Tuning an antibody Fv against PurS

PurS is a small subunit of phosphoribosylformylglycinamidine synthase, an enzyme of purine biosynthesis. The site in question is an acidic patch made of a helix, the loop leading into it and the neighboring β-strands.

Target sequence: MTAFTATVTVRLKRGVLDPEAETTQRSLERLGFDLNDLRSADVFELDLDADSAEDAAERAEEMAERLLANPTIHDYDIEVTDAE

Starting Fv: VH: QVQLQESGPGLVKPSETLSLTCSVSGASAGKSASIWIRQPAGKGLEWIGRFSNRRVRLYNPSLRSRVTMSVDTSKNQFSLKLTSVTAADTAVYYCARDEFDEETKERYEYWGQGTLVTVSS VL: DIQMTQSPATLSASVGDRVSITCRASQSVSDYLAWYQQKPGKAPKLLIYKASNLSSGVPSRFSGSGSGSEFTLTISSLQPDDFAIYYCQQLGLIPFTFGQGTKVEIK

In silico complex, binder last:
Amino acid sequence: MTAFTATVTVRLKRGVLDPEAETTQRSLERLGFDLNDLRSADVFELDLDADSAEDAAERAEEMAERLLANPTIHDYDIEVTDAE
Amino acid sequence: QVQLQESGPGLVKPSETLSLTCSVSGASAGKSASIWIRQPAGKGLEWIGRFSNRRVRLYNPSLRSRVTMSVDTSKNQFSLKLTSVTAADTAVYYCARDEFDEETKERYEYWGQGTLVTVSS
Amino acid sequence: DIQMTQSPATLSASVGDRVSITCRASQSVSDYLAWYQQKPGKAPKLLIYKASNLSSGVPSRFSGSGSGSEFTLTISSLQPDDFAIYYCQQLGLIPFTFGQGTKVEIK
Repeated sequence: MTAFTATVTVRLKRGVLDPEAETTQRSLERLGFDLNDLRSADVFELDLDADSAEDAAERAEEMAERLLANPTIHDYDIEVTDAE
Repeated sequence: QVQLQESGPGLVKPSETLSLTCSVSGASAGKSASIWIRQPAGKGLEWIGRFSNRRVRLYNPSLRSRVTMSVDTSKNQFSLKLTSVTAADTAVYYCARDEFDEETKERYEYWGQGTLVTVSS
Repeated sequence: DIQMTQSPATLSASVGDRVSITCRASQSVSDYLAWYQQKPGKAPKLLIYKASNLSSGVPSRFSGSGSGSEFTLTISSLQPDDFAIYYCQQLGLIPFTFGQGTKVEIK
């Protein structure tokens, strides 16, 4: 067993409405910033023990599919590193 | 049969971005692990990174800040970008695909033929 | 990074000989080790995965053994087709490092 960090980034799929992001963009525009679009994401940093980097990745993917993301409305990305 | 073929420019100037594409035939590019490896002339092999299931990325930490890996499912290709190149990045670059069949317990690994990229002023 | 050290660097042998190549990891990688064969001008070919499992289509004269930090690739009866450079690679910890290679020369 070796310690790994899995970083899971969860975003809404293209075409899914994101009212919080829209509100944030309007607030920035009221402050005088110009932007064409605003999108946000959730990031989860998972510290876990696994037999290998690939095992850590598989467990992180399962956590994302079952809980951290809703596959119907989200996309997610995972990066695995050795823990410090 | 599954076949992989690297493509991209053979010559890249220092400080520019090296871009390579691996075309996959006989399988879906986004369904397995996509791997990049390089080999400087007359030297050993260096693992660059692995991109699995269009979602999971593992990177060589020494290259991480300069590497981007991606998959284009519409073209059935996966790609490598390496920024800010120097002469030390001159190598033959290989793409590879790693599959494991859980039912048969057999592992298959397919490699492209390799493409030389030279970084020169 | 885990350093993978192969020995010997060069091995000269006759057709029919039993030869062995060793690979030592600077720390334990359990059984997460692969062996590759690379012929001049060609991509590497996977021979052995998870220390001892023969990859599909690889001749049975190839075998792998070991775990932890010491591993061996054995060719039971060397054939002319086995002239190549052999590499080990650990796949336990990032980055997945290769050994420096062992060149097998056929007399």

Binder residues are marked HC (heavy chain) or LC (light chain), and unmarked residues belong to the target. Numbering is sequential along each chain and follows no antibody scheme. However plausible they look, all structures and binding effects here are computed, and none is measured. In each trial, a script makes substitutions in the best design so far, the incumbent.

1. HC R50S and HC V56P replace an arginine that forms a salt bridge with target Glu54 and a valine that rests against Ile78. Together they make predicted binding much weaker. No reliable bound arrangement emerges, so the cause is uncertain. Serine cannot supply the charge, and proline may distort a stretch of CDR-H2 whose backbone pairs with the target's strand.

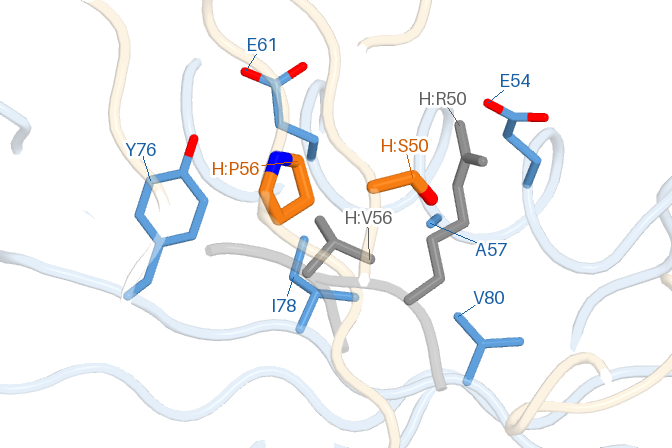
HC R50S and HC V56P near target Glu54, Glu61 and Ile78, with old side chains gray, new ones orange and target residues blue. In every panel, a dashed line is a polar contact in that particular model; a bond that most other predictions lack is treated as absent in the text.

2. HC V56I enlarges the valine beside Ile78, while HC R57Y replaces an arginine that has a salt bridge to Asp77 and backbone hydrogen bonds to Ile78 and Val80. Upon these substitutions, the complex is predicted to form about as readily, and the incumbent stays. HC Ile56 touches Ala57, Glu61 and Ile78, and HC Tyr57 keeps the backbone bonds while leaning on Asp77. New salt bridges from HC Arg55 to Glu61 and Glu65 may offset the one lost.

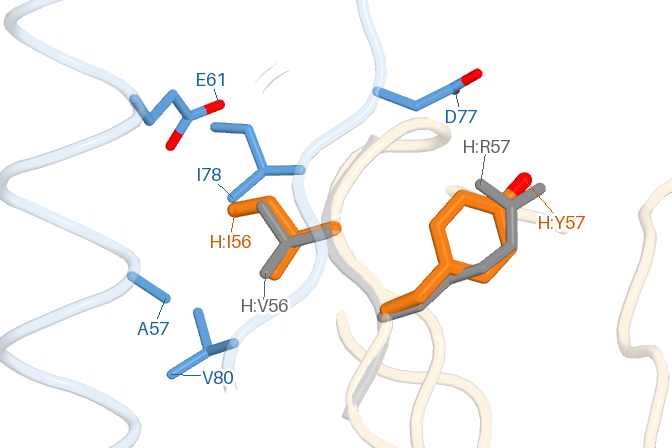
HC V56I and HC R57Y with target Ala57, Glu61, Asp77, Ile78 and Val80.

3. HC R55W changes a residue that lies against Tyr76 and pairs its backbone with Ile78, and LC L93P changes one that covers Thr2 and Phe4. The computed verdict on binding: greatly worsened. The Fv cannot be placed with confidence. Tryptophan's bulk or proline's constraint on CDR-L3 could each be responsible.

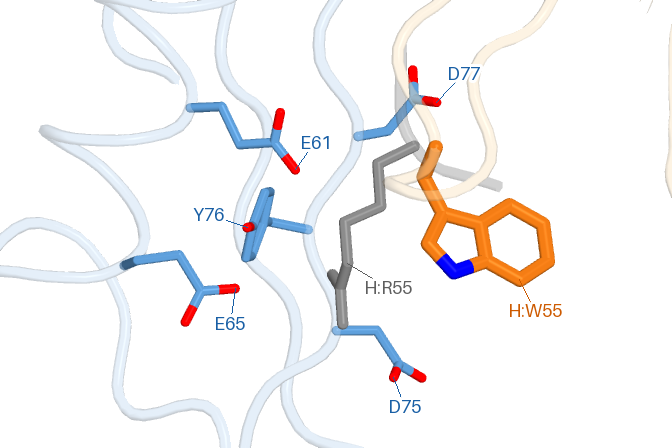
HC R55W among target Glu61, Glu65, Tyr76 and Asp77.

4. HC R55K alters the neighbor of Tyr76, LC Y32F the ring against Asp51 and Ser52, and LC I94N a side chain nestled among Ala53, Val80 and Thr81. Carrying all three, the binder is expected to bind far worse than the incumbent. There is no dependable pose to inspect. Putting polar asparagine in a largely nonpolar spot looks the harshest change, but nothing isolates it.

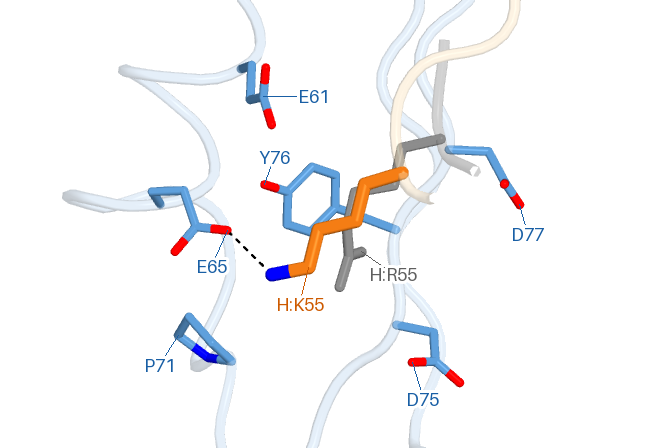
HC R55K beside target Glu61, Asp75, Tyr76 and Asp77.

5. HC R50F removes the salt bridge to Glu54, HC R55T shortens the side chain on Tyr76, and HC D98G deletes a negative charge close to Glu54. Modeling suggests that the trio greatly loosens binding relative to the incumbent. The binding geometry is left unresolved. Any relief of charge repulsion is presumably outweighed by losing two arginines at an acidic surface.

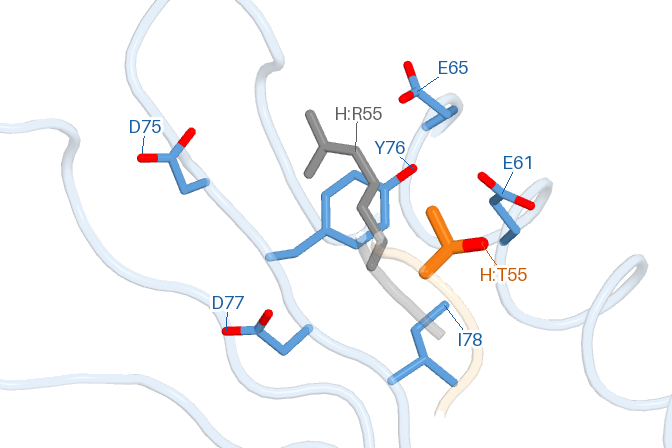
HC R55T, laid onto the earlier design's pose, near target Tyr76, Asp77 and Ile78.

6. HC N53L replaces a hydrogen-bond partner of Glu61, HC L58G a leucine that grazes Ala53 and Val80, and HC Y59F a ring lying on Glu79. These make computed binding far weaker. No trustworthy complex results. Glycine may slacken the end of the paired strand, and leucine's side chain cannot hydrogen-bond, though neither explanation is tested alone.

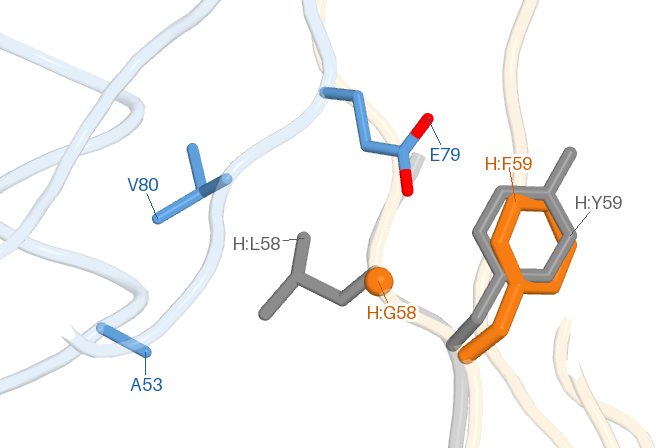
HC L58G and HC Y59F, overlaid on the earlier pose, with target Ala53, Glu79 and Val80.

7. HC N53G removes the side chain bonded to Glu61, and LC Y32R replaces the tyrosine against Asp51 and Ser52. With both in place, the complex is predicted to form less readily. HC Gly53 makes no lasting contact, while LC Arg32 touches Ser52 and forms a salt bridge with Asp55. HC Arg55 pairs with Asp75 but also nears the positive Lys13. That repulsion and the lost contacts may cost more than the new bridges return.

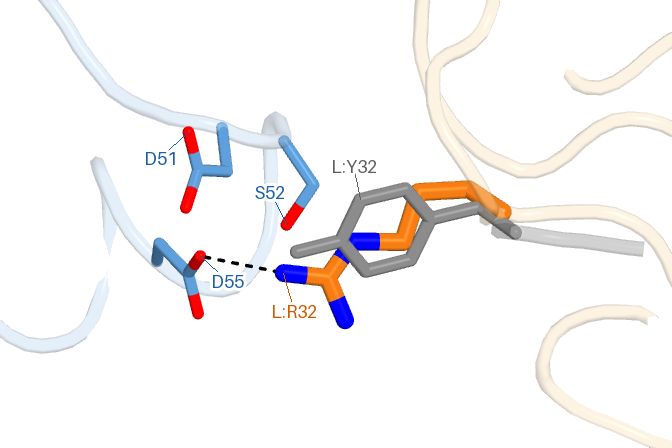
LC Y32R with target Asp51, Ser52 and Asp55.

8. LC Y32P and LC F96I replace two aromatic residues, the first touching Asp51 and Ser52, the second Ala53. The predicted verdict is that binding worsens. Neither new residue holds a contact, although LC Ser30 gains a hydrogen bond to the backbone of Asp51. The smaller side chains probably fall short of the surface the rings reach.

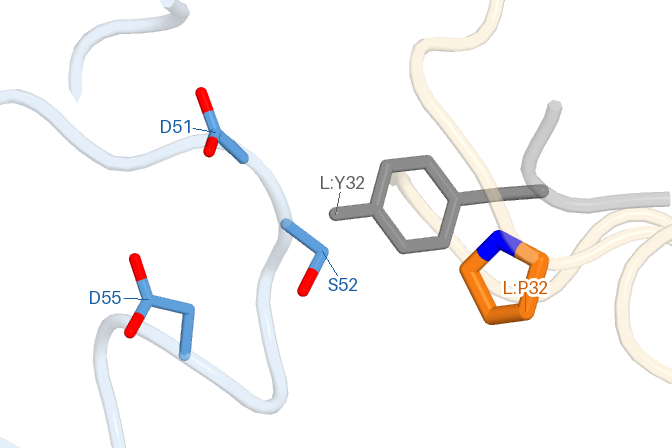
LC Y32P near target Asp51, Ser52 and Asp55.

9. HC R55H and LC Y32H put histidines in place of the arginine on Tyr76 and the tyrosine on Asp51 and Ser52. Carrying them, the binder is predicted to bind better than the incumbent, and takes its place. HC His55 keeps the Tyr76 contact and the Ile78 backbone pairing, and adds a hydrogen bond to the backbone of Tyr76. LC His32 sits against Ser52. The added bond may help, as may a compact polar ring beside the target's loop, but their shares cannot be separated.

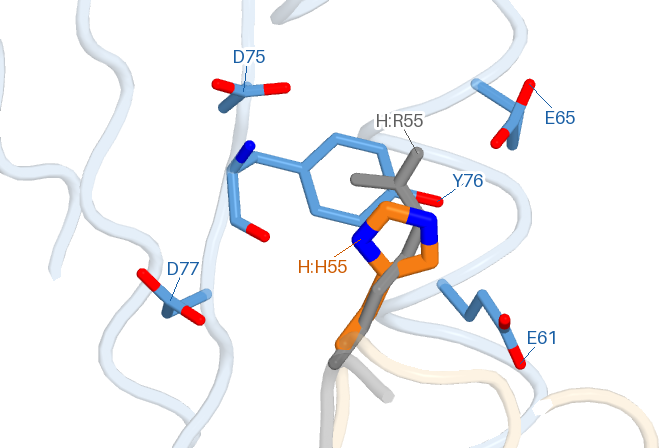
HC R55H among target Glu61, Asp75, Tyr76 and Asp77.

10. LC G92P changes a glycine whose backbone hydrogen-bonds to that of Ala53, and LC F96V shrinks the side chain touching the same alanine. The model suggests that the pair loosens binding sharply. It offers no convincing pose. Proline lacks an amide hydrogen and restricts backbone angles, so it may spoil the loop's fit while valine reduces the packing.

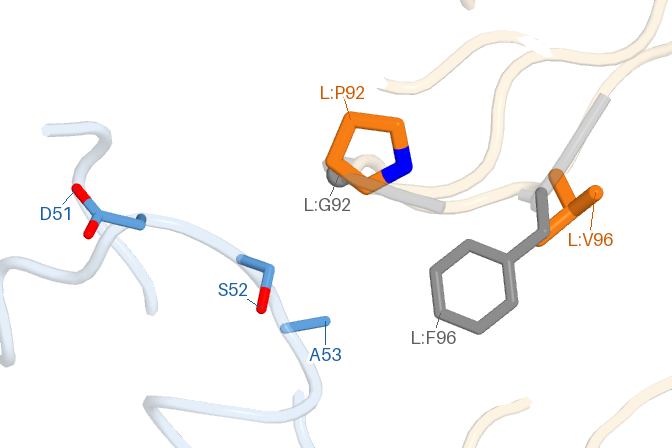
LC G92P and LC F96V with target Asp51, Ser52 and Ala53.

11. HC R50P replaces the salt-bridge partner of Glu54, and LC L93Y the leucine now touching Thr2, Phe4 and Asp82. They make expected binding much weaker. The bound position is again uncertain. Every variant so far that lacks HC Arg50 fares very poorly, which suggests its charge matters, although each also carries other substitutions.

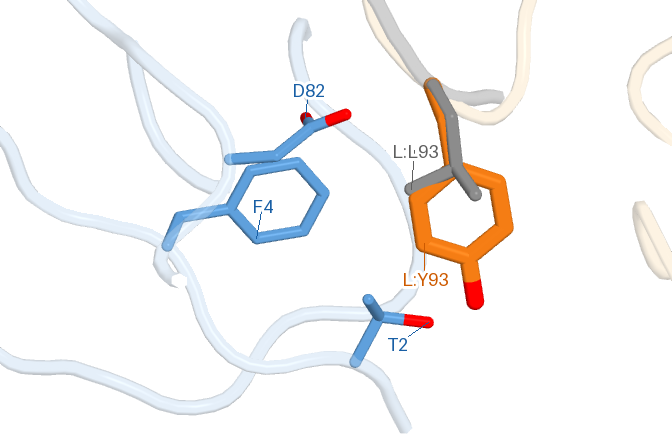
LC L93Y, superposed on the earlier pose, near target Thr2, Phe4 and Asp82.

12. HC L58I reshapes the leucine that only brushes Ala53 and Val80, and LC G92K adds a side chain to the glycine bonded to Ala53. Upon these substitutions, the modeled complex forms more readily, and both are carried forward. HC Ile58 settles against Val80. LC Lys92 preserves the Ala53 backbone bond, touches Ser52 and hydrogen-bonds to the backbone of Asp51. Nearby, LC His32 picks up contact with Asp51, and LC Ile94 with Thr81. Lysine plausibly suits this acidic loop, and β-branched isoleucine may favor an extended backbone.

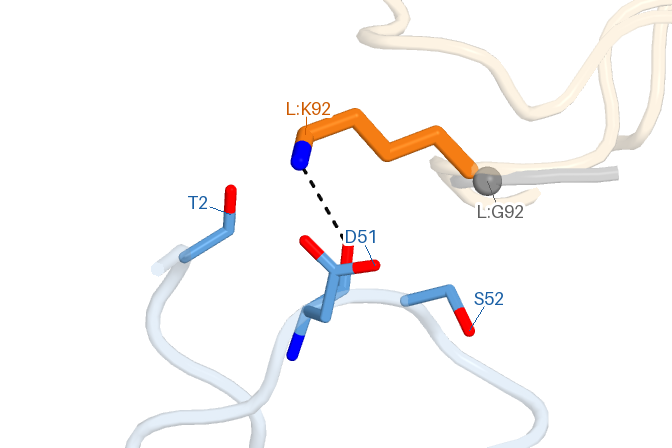
LC G92K beside target Thr2, Asp51 and Ser52.

13. HC H55R restores arginine at the position bonded to Tyr76 and Ile78. HC V56S replaces a valine now touching Ala57, Glu61 and Ile78, and LC S55Y alters a residue with no stable target contact. The computed verdict on binding: improved, so this becomes the incumbent. HC Arg55 retains the histidine's hydrogen bonds and adds a salt bridge to Asp77. HC Ser56 still touches Ile78, and both it and HC Ser52 hydrogen-bond to Glu61. HC Asn53 gives up its own bond there, and HC Ile58 leaves Val80. A richer polar network probably explains the gain, while the contacts reveal no role for LC Tyr55.

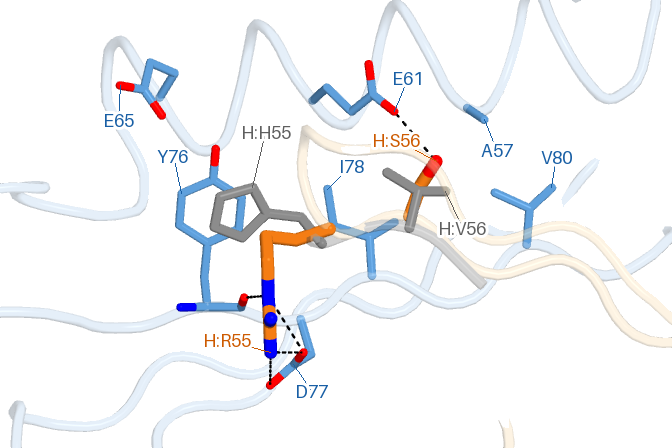
HC H55R and HC V56S with target Glu61, Tyr76, Asp77 and Ile78.

14. HC R57Y replaces an arginine bridged to Asp77, and HC Y59S removes the ring on Glu79. Carrying both, the binder is predicted to bind worse than the incumbent. HC Tyr57 keeps its backbone bonds and touches Ile78 and Glu79, but HC Ser59 hardly reaches Glu79, and HC Arg55 loses its bond to Tyr76. Since HC R57Y is tolerated in trial 2, suspicion falls on HC Y59S, though the surrounding sequence differs.

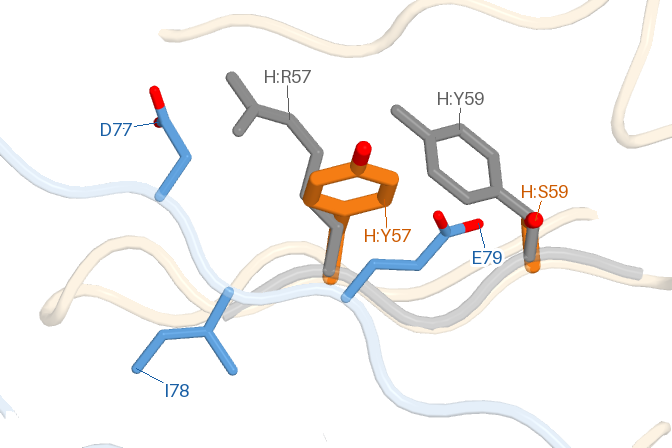
HC R57Y and HC Y59S along target Asp77, Ile78 and Glu79.

15. LC L93K and LC F96R put positive charges where leucine covers Thr2 and Phe4 and phenylalanine meets Ala53. The modeled complex suggests that they loosen binding greatly. LC Arg96 forms a salt bridge with Glu54, and LC Lys92 gains a hydrogen bond to Thr2. However, LC Lys93 lies against Asp82 instead of Thr2 and Phe4, and LC His32 loses hold of Asp51 and Ser52. Extra charge apparently cannot pay for the lost packing.

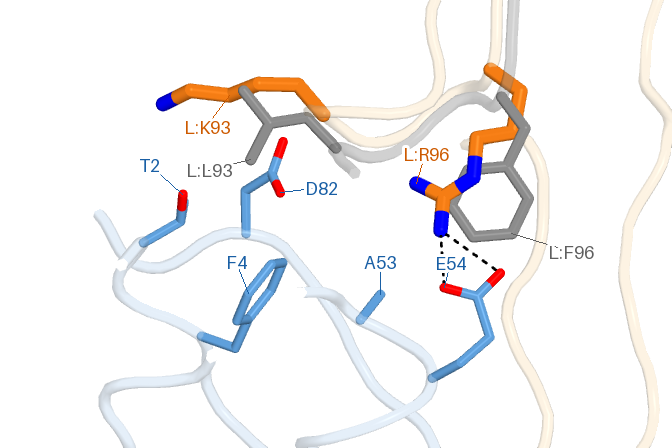
LC L93K and LC F96R with target Thr2, Phe4, Ala53, Glu54 and Asp82.

The best design overall comes from trial 13 and is predicted to bind far better than the starting Fv, with a confidently modeled interface. It carries HC V56S, HC L58I, LC Y32H, LC S55Y and LC G92K, with HC position 55 back at arginine.

Final Fv: VH: QVQLQESGPGLVKPSETLSLTCSVSGASAGKSASIWIRQPAGKGLEWIGRFSNRRSRIYNPSLRSRVTMSVDTSKNQFSLKLTSVTAADTAVYYCARDEFDEETKERYEYWGQGTLVTVSS VL: DIQMTQSPATLSASVGDRVSITCRASQSVSDHLAWYQQKPGKAPKLLIYKASNLYSGVPSRFSGSGSGSEFTLTISSLQPDDFAIYYCQQLKLIPFTFGQGTKVEIK

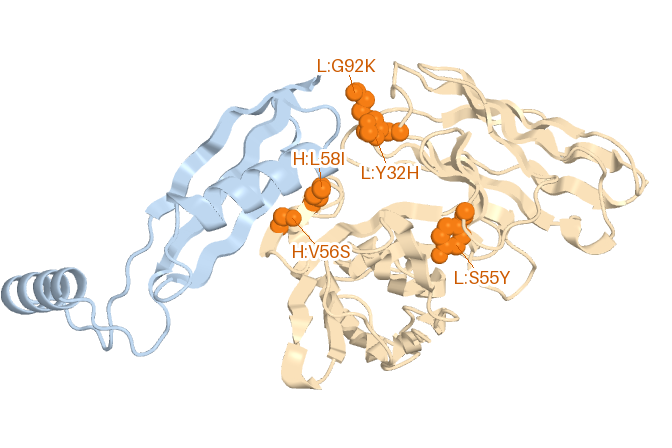
The whole final complex, with the target pale blue, the binder pale orange and side chains that differ from the start as orange spheres.

Against this site, the predictions favor a binder that pairs backbone with the target's strand and meets the surrounding acids with positive charges and hydrogen-bond donors. HC Arg55 and HC Arg57 supply the pairing at Ile78 and Val80, and both reach Asp77, though histidine at the first and tyrosine at the second can serve in some settings. HC Arg50 answers Glu54, while HC Tyr59 and HC Arg64 hold Glu79. Around Glu61, the favored combination is HC Arg54 with small polar residues at HC positions 52 and 56.

On the light chain, the predictions favor histidine at 32 and lysine at 92 beside target Asp51. They also favor keeping LC Leu93, LC Ile94 and LC Phe96 hydrophobic against the surface formed by Phe4, Ala53 and Val80. They argue against prolines in the contact loops, losing HC Arg50, shrinking the contacting rings to nonaromatic side chains, and trading nonpolar packing for charge simply because the target is acidic. Every trial combines substitutions, so each single-position preference remains an inference.